The starting design was a 77-residue minibinder that lay with one strand and one helix against its target, the 4a-hydroxytetrahydrobiopterin dehydratase of Piscirickettsiaceae.

Target sequence: MNERWKLKKKPASLEARFEFNDFEKLRAFLDELAEQADLLDHHPNISFGRGHASVIIYSNSEELTEIDYALAKGIDEGFHRVTAYLQGSES

Starting design: GEEEEEEEVPGLGPDTSVVVINFNGIKPHPPFNPNVVIIIRPPPPEEVSPEERRILFRRMIRRGLELLEEILRLLAQ

Here is the predicted structure of the unmutated complex.
């Protein structure tokens, strides 16, 4: 499990914060997140603003399950693609 | 000056949430986002099919991004 994700209780959830230095990275991240959520049919709550997105994955049960962790992993992979891809770009 | 006081619109801080998509309907424990500007909620899950839920989620994200972009544009003026 990635260290970014914090386990919460009452209710069981995984919470993470992602930071971006421009709007296009935020847009790309949210597109990637939507793809992962659709693939798993498990959709998180999201908040976002100028340079961040906060994601909360709520368990459908009293405890976290494999699908919650799978979603968190998929979202992390999307974040990595967005930041690694755009980091390699030079003007 | 033409304005007696200069006030900034809420939502300028780096930690300020401008858009909140509460897709699951679970109310977050306070203080979730004390500077929340806009909350977008879907219809109840029993009123939509799984396929409709996927389309709605993407639509809500797209709408939230459009709103955020517009707010940032207005604040830059």
């Amino acid at each position: 499990m990635n260290e970014r994700w914090k386990l919460k209780k009452k209710p069981a959830s995984l919470e993470a914060r992602f930071e971006f230095n421009d709007f296009e990275k935020l847009r790309a991240f949210l597109d990637e997140l939507a793809e992962q959520a659709d693939l798993l049919d498990h959709h998180p709550n999201i908040s976002f603003g100028r340079g961040h997105a906060s994601v909360i994955i709520y368990s459908n049960s009293e405890e976290l399950t494999e699908i919650d962790y799978a979603l968190a992993k998929g979202i992390d992979e999307g974040f990595h693609r967005v930041t690694a891809y755009l980091q390699g770009s030079e003007s | 000056g033409e304005e007696e006081e200069e006030e900034e619109v809420p939502g300028l801080g780096p930690d300020t949430s401008v858009v909140v998509i509460n897709f699951n309907g679970i109310k977050p424990h306070p203080p979730f986002n004390p500077n929340v500007v806009i909350i977008i909620r879907p219809p109840p899950p029993e009123e939509v099919s799984p396929e409709e839920r996927r389309i709605l989620f993407r639509r809500m994200i797209r709408r939230g991004l459009e709103l955020l972009e517009e707010i940032l544009r207005l604040l830059a003026q």

All structures and binding effects described here were predicted rather than measured. In the binder's first strand, Val18, Val19 and Ile21 formed backbone hydrogen bonds with the target strand carrying Ile46 and Phe48. The binder's second helix laid Phe57, Ile61, Leu65 and Leu68 along a largely hydrophobic surface between that strand and a target helix, while its Arg53 and Arg58 paired with target Asp41 and Asp38. Mutations were made in the best binder so far, termed the baseline.

Calculations indicated that Phe32Leu was neutral toward complex formation. The loop phenylalanine had rested on target Ile56, whereas leucine found no lasting partner, suggesting that this contact was dispensable.

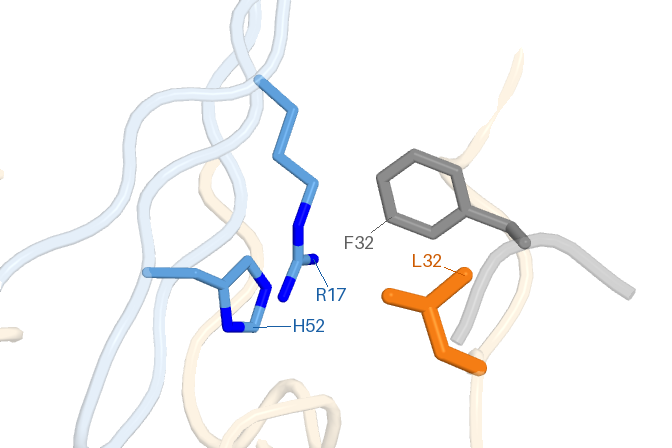
Phe32Leu near target Arg17 and His52, with the old binder overlaid on the new pose, the old side chain gray, the new one orange and target residues blue. Dashes in these pictures mark polar contacts in a single prediction; a bond that most other predictions lack is treated as absent in the text.

With Pro14Ala/Ser17Thr/Ile21Leu, the modelled complex held about as well as before. Leu21 preserved the backbone bond to target Ile46 and the packing on Phe48, and position 17 remained peripheral. Position 14 lost its bond to target His52 and binder Val18 came unpaired, but new salt bridges to target Arg50 and Asp31 may have compensated.

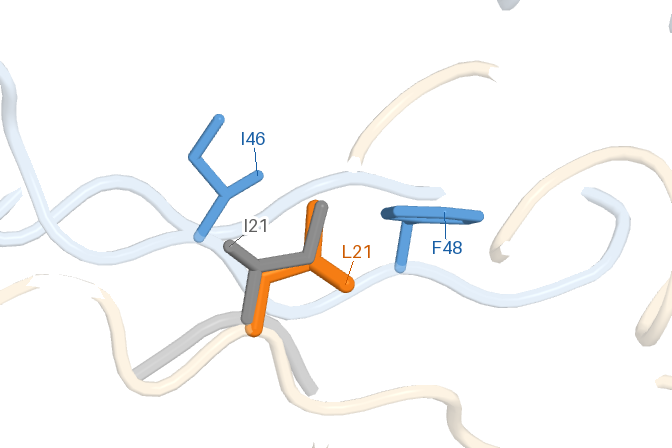
Ile21Leu beside target Ile46 and Phe48.

Predicted affinity for the Asp15Asn/Ile26Pro/Phe57Trp design went down. Asn15 gave up the salt bridge to target Arg17, while Pro26 touched target Pro11 as well as Tyr58. Trp57 bonded to the backbone of target Pro44 but lost Ala37, and the binder shifted, unpairing its Val18. The larger ring may have fitted poorly, although its effect was not isolated.

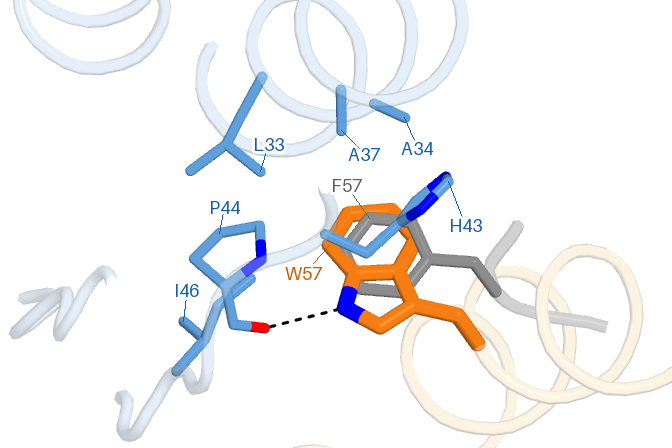
Phe57Trp among target Leu33, Ala34, Ala37, His43, Pro44 and Ile46.

With Leu68Val in place, computed binding was about the same as for the baseline. The shorter helix side chain no longer reached target Gly49 but still met target Phe23 and Phe48, which apparently sufficed.

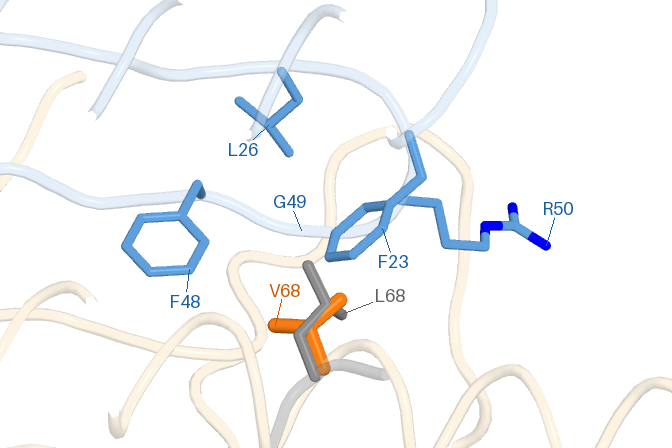
Leu68Val with target Phe23, Leu26, Phe48, Gly49 and Arg50.

No effect on affinity was expected from Asn24His. This loop residue kept its bond to the backbone of target His43 and its own backbone bond to Asn45, exchanging a side-chain hydrogen bond to Asn45 for packing against target Pro44, Asn45 and Tyr58.

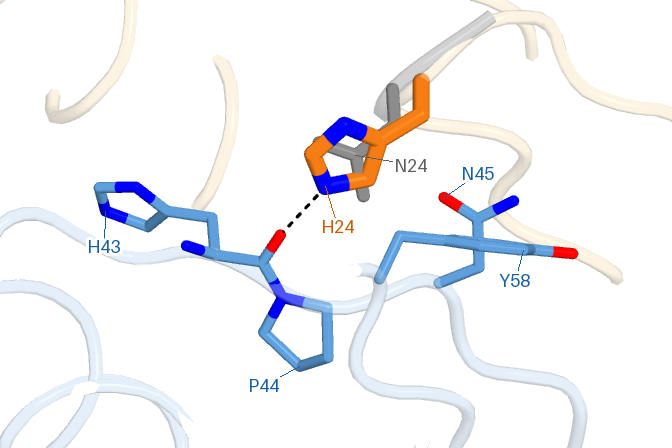
Asn24His with target His43, Pro44, Asn45 and Tyr58.

Calculations indicated that Asn33Ile/Phe57Ser/Ile61Phe strongly disfavored complex formation, and the binder could not be placed reliably. Asn33 had lacked a stable partner, but Phe57 had filled a site lined by target Leu33, Ala34, Ala37, His43, Pro44 and Ile46, and Ile61 had met target Leu30 and Ile46. A small polar serine plausibly emptied the first site, while phenylalanine may have crowded the second.

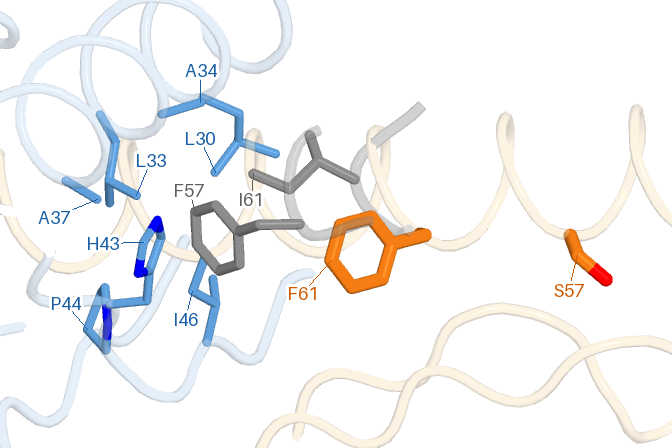
Ile61Phe and Phe57Ser overlaid on the earlier pose, with target Leu30, Leu33, Ala34, Ala37, His43, Pro44 and Ile46.

After Asp15Glu, the predicted complex was about as stable as before. Despite retaining the charge, the longer loop side chain only grazed target Arg17, so the original salt bridge seemed to contribute little.

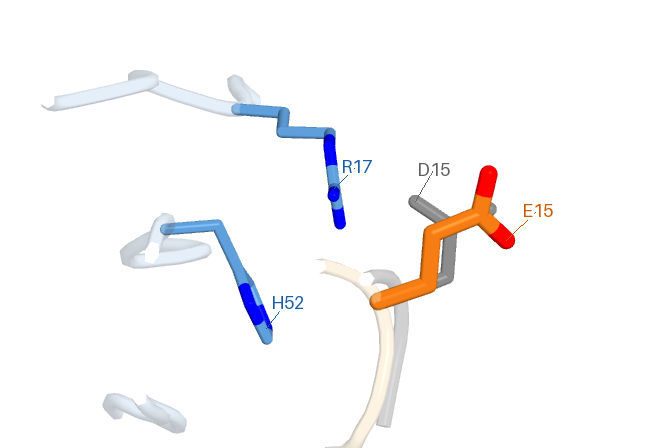
Asp15Glu near target Arg17 and His52.

Predicted affinity fell for Leu12Ile/Asn33His/Phe57Ile. No dependable pose emerged, leaving the fate of the backbone bond from position 12 to target Arg50 unknown. A branched isoleucine may have covered the broad site at position 57 less well than a flat ring, though the loop mutations could also have contributed.

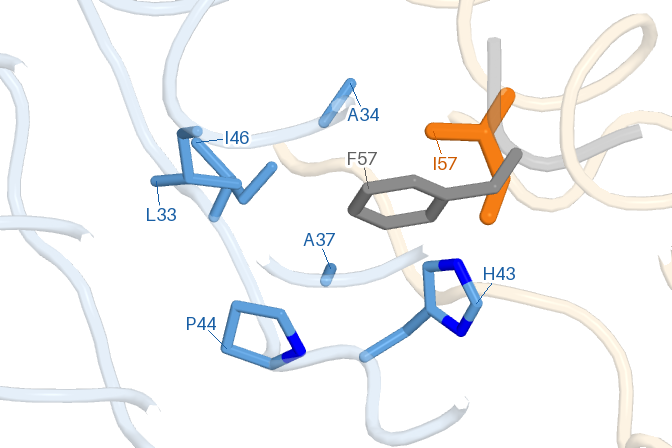
Phe57Ile among target Leu33, Ala34, Ala37, His43, Pro44 and Ile46.

Modelled target engagement for Leu12Val/Val18Met/Arg54Glu was comparable to the baseline. Val12 lost the bond to target Arg50, Met18 leaned on target Ser47 instead of pairing with Phe48, and Glu54 scarcely reached the like-charged target Asp38. The contacts did not explain why these losses were tolerated.

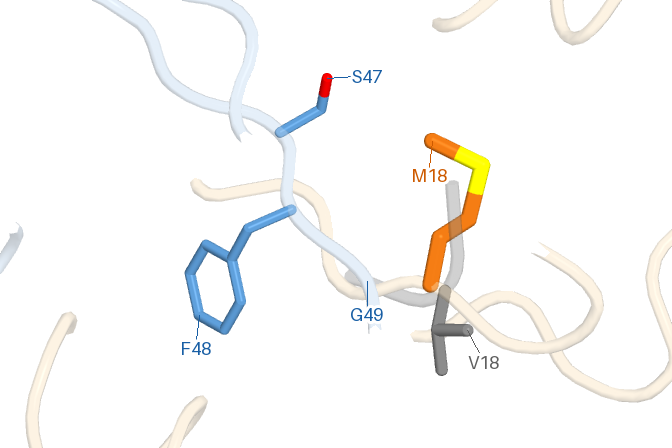
Val18Met beside target Ser47, Phe48 and Gly49.

With Val18Leu/Asn33His/Leu68Trp in place, predicted binding roughly matched the baseline. Leu18 maintained the strand pairing, and His33 merely brushed target Arg17. Trp68 added a bond to the backbone of target Gly49 and contact with Arg50, but binder Leu72 lost its hold on that arginine, perhaps cancelling the gain.

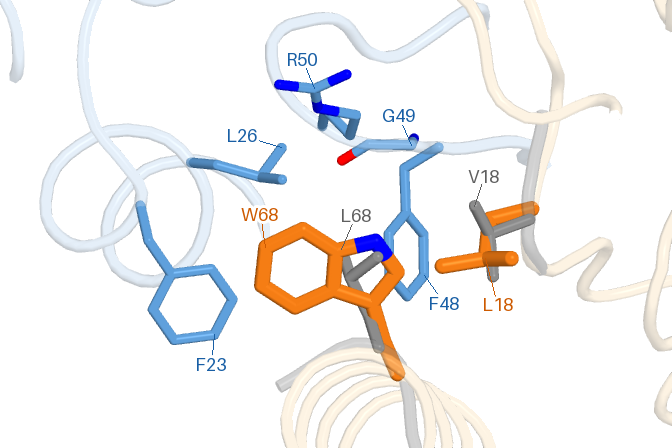
Leu68Trp and Val18Leu with target Phe23, Leu26, Phe48, Gly49 and Arg50.

Arg54Pro had no appreciable effect on computed affinity. Packing against target Asp38 largely disappeared, as it had with glutamate. Proline usually disturbs helices, but may have been tolerated here because it lay near the helix's beginning.

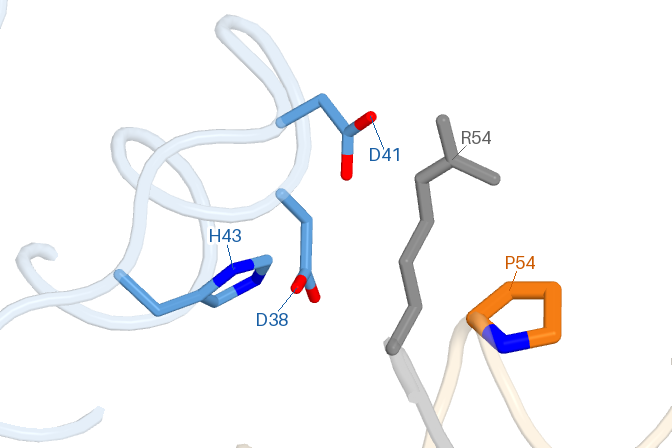
Arg54Pro near target Asp38, Asp41 and His43.

Calculations indicated that Phe23Arg favored complex formation, and this design became the baseline. The binder's loop phenylalanine had lain against target His43, with a backbone bond to Asn45, whereas arginine made no persistent contact. The pose shifted: binder Val18 came unpaired, and Ile38 and Ile40 of the third strand formed backbone bonds with target Phe48 and Ile46, respectively. The benefit thus appeared indirect, with a charged residue in place of a hydrophobic one perhaps tipping the binder toward a different strand pairing.

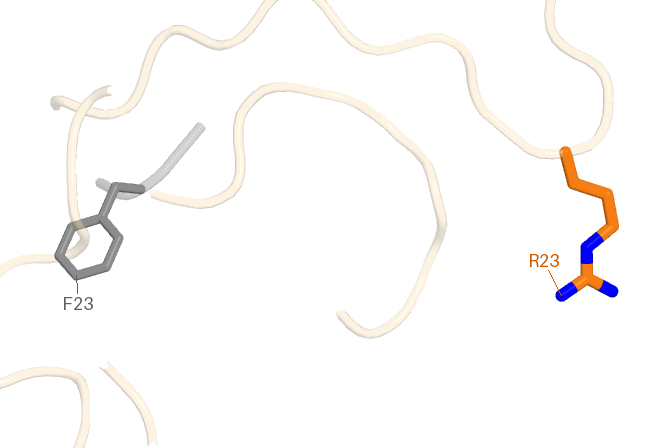
Phe23Arg, with the old binder overlaid on the new pose.

Pro10Gly left the modelled strength of the new complex essentially unchanged. Neither residue engaged the target steadily, and any added loop flexibility seemed unimportant.

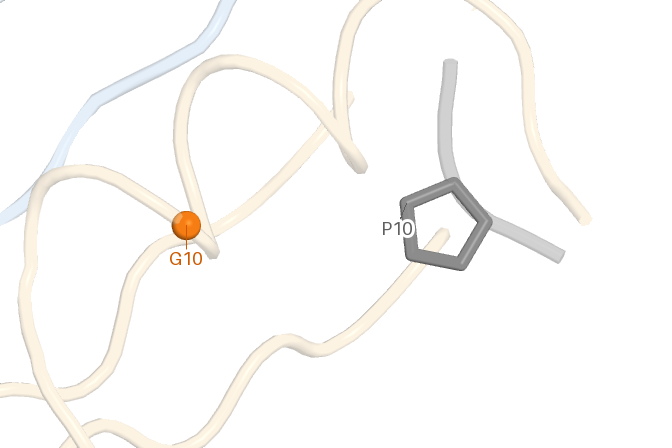
Pro10Gly, with the old binder superimposed on the new pose.

Predicted affinity for the Gly1Ser design stayed about the same. The binder's first residue had no stable target contact, with or without the added hydroxyl.

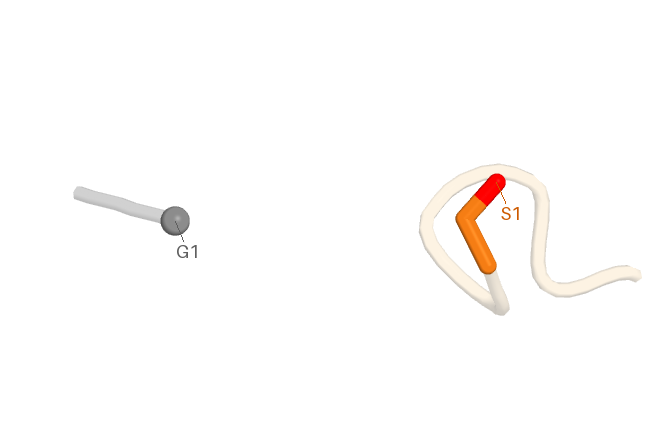
Gly1Ser, with the old binder laid over the new pose.

Computed engagement with Ile39Val was comparable to the baseline. Both residues are β-branched and suit a strand, and both only skimmed target Ile46 and Ser47. A hydrogen bond from binder Arg53 to target His43 disappeared without evident cost.

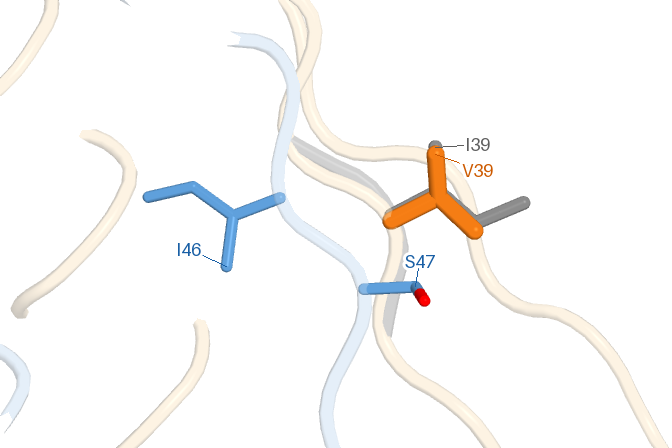
Ile39Val beside target Ile46 and Ser47.

With Arg58Asn in place, expected binding remained near the baseline. The helix arginine had formed salt bridges with target Asp31 and Asp38 and rested on Ala34, while asparagine offered only a hydrogen bond to Asp38. A positive charge therefore seemed optional here.

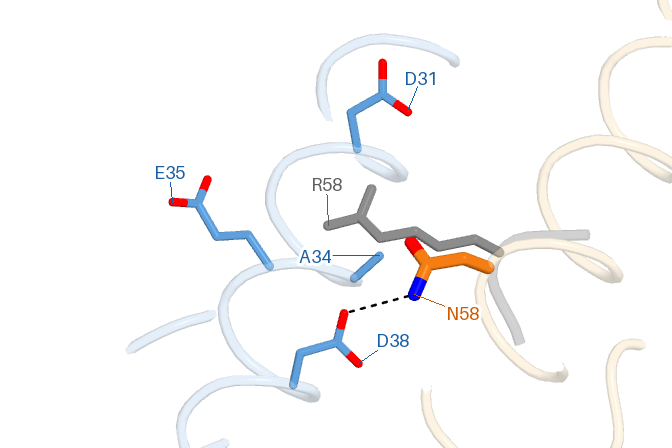
Arg58Asn with target Asp31, Ala34, Glu35 and Asp38.

The predicted effect of Gly1Ser/Ile38Phe/Ile39Val on affinity was beneficial, and all three mutations were carried forward. Ser1 and Val39 still made little or no contact, and each had been neutral alone, which pointed to Phe38 without excluding a joint effect. Like isoleucine, it paired with the backbone of target Phe48 and packed against that residue. An aromatic ring may have suited this aromatic partner better, although the contacts showed no difference.

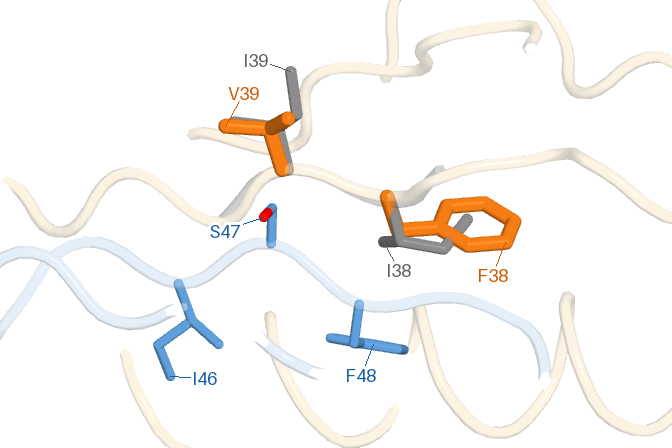
Ile38Phe and Ile39Val beside target Ile46, Ser47 and Phe48.

Calculations indicated that Leu75Ala favored complex formation, and it joined the baseline. Neither side chain, near the end of the second helix, held a steady contact with the target. A hydrogen bond appeared between binder Asn35 and target Arg50, possibly through a small rearrangement, but the contacts gave no direct explanation.

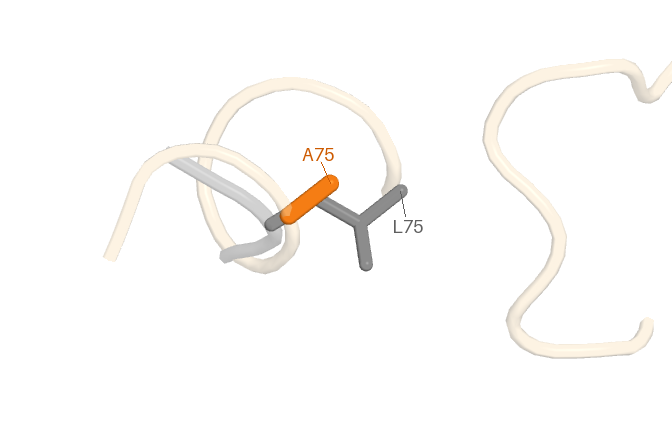
Leu75Ala in the binder.

Owing to Leu68Phe, the modelled complex weakened. The ring kept target Phe23, Phe48 and Gly49 and added Leu26 and Arg50, while binder Leu72 lost contact with that arginine. Neither bulk nor this loss was a sufficient explanation, since the Trp68 design had tolerated both. That design, however, had carried other mutations and preceded the change of pose, so the cost may have depended on ring shape or context.

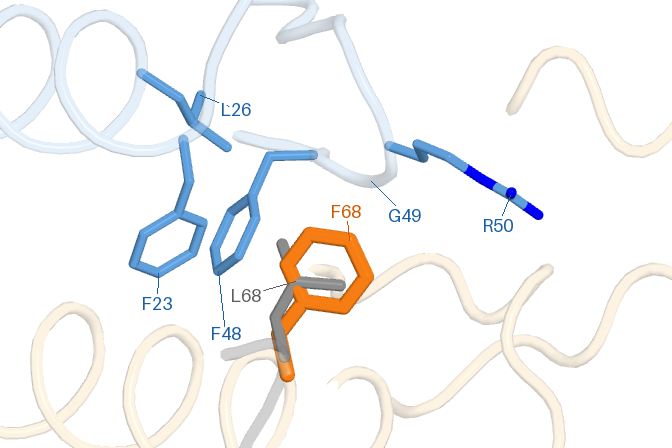
Leu68Phe with target Phe23, Leu26, Phe48, Gly49 and Arg50.

The best design overall was Gly1Ser/Phe23Arg/Ile38Phe/Ile39Val/Leu75Ala, which had a confidently modelled interface and was predicted to bind far better than the starting design.

Final design: SEEEEEEEVPGLGPDTSVVVINRNGIKPHPPFNPNVVFVIRPPPPEEVSPEERRILFRRMIRRGLELLEEILRLAAQ

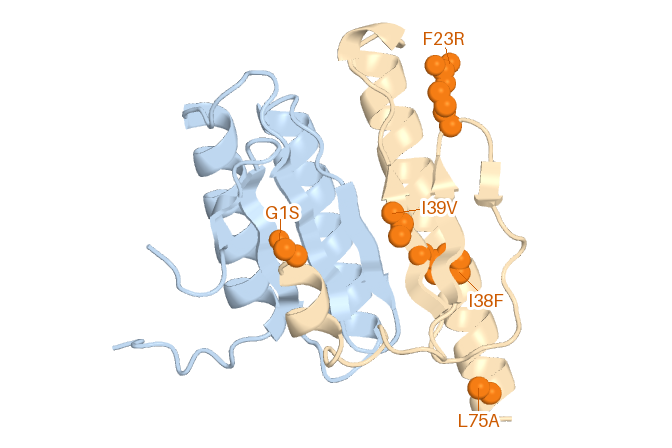
The final complex, with the target pale blue, the binder pale orange and side chains differing from the start as orange spheres.

Taken together, the predictions favored a binder that paired a strand with target Ile46 and Phe48 and covered the adjoining surface with a hydrophobic helix face. The strand did best with aromatic Phe38 and aliphatic Ile40, in the pose that arose when binder position 23 became arginine. On the helix, the preferred set was phenylalanine at 57, aliphatic residues at 61, 65 and 68, and a small alanine at 75, although Ile40 and Leu65 were never varied. Polar contacts bordered this core, from binder Asn35 to target Arg50, binder Glu69 to target Arg27, and binder Arg58 to target Asp31 and Asp38, but the salt bridges tested singly were dispensable. The predictions argued against phenylalanine at 68 in the final pose and against replacing Phe57, since every design lacking it fared worse, albeit always alongside other mutations. Additional contacts alone were no assurance of better predicted binding.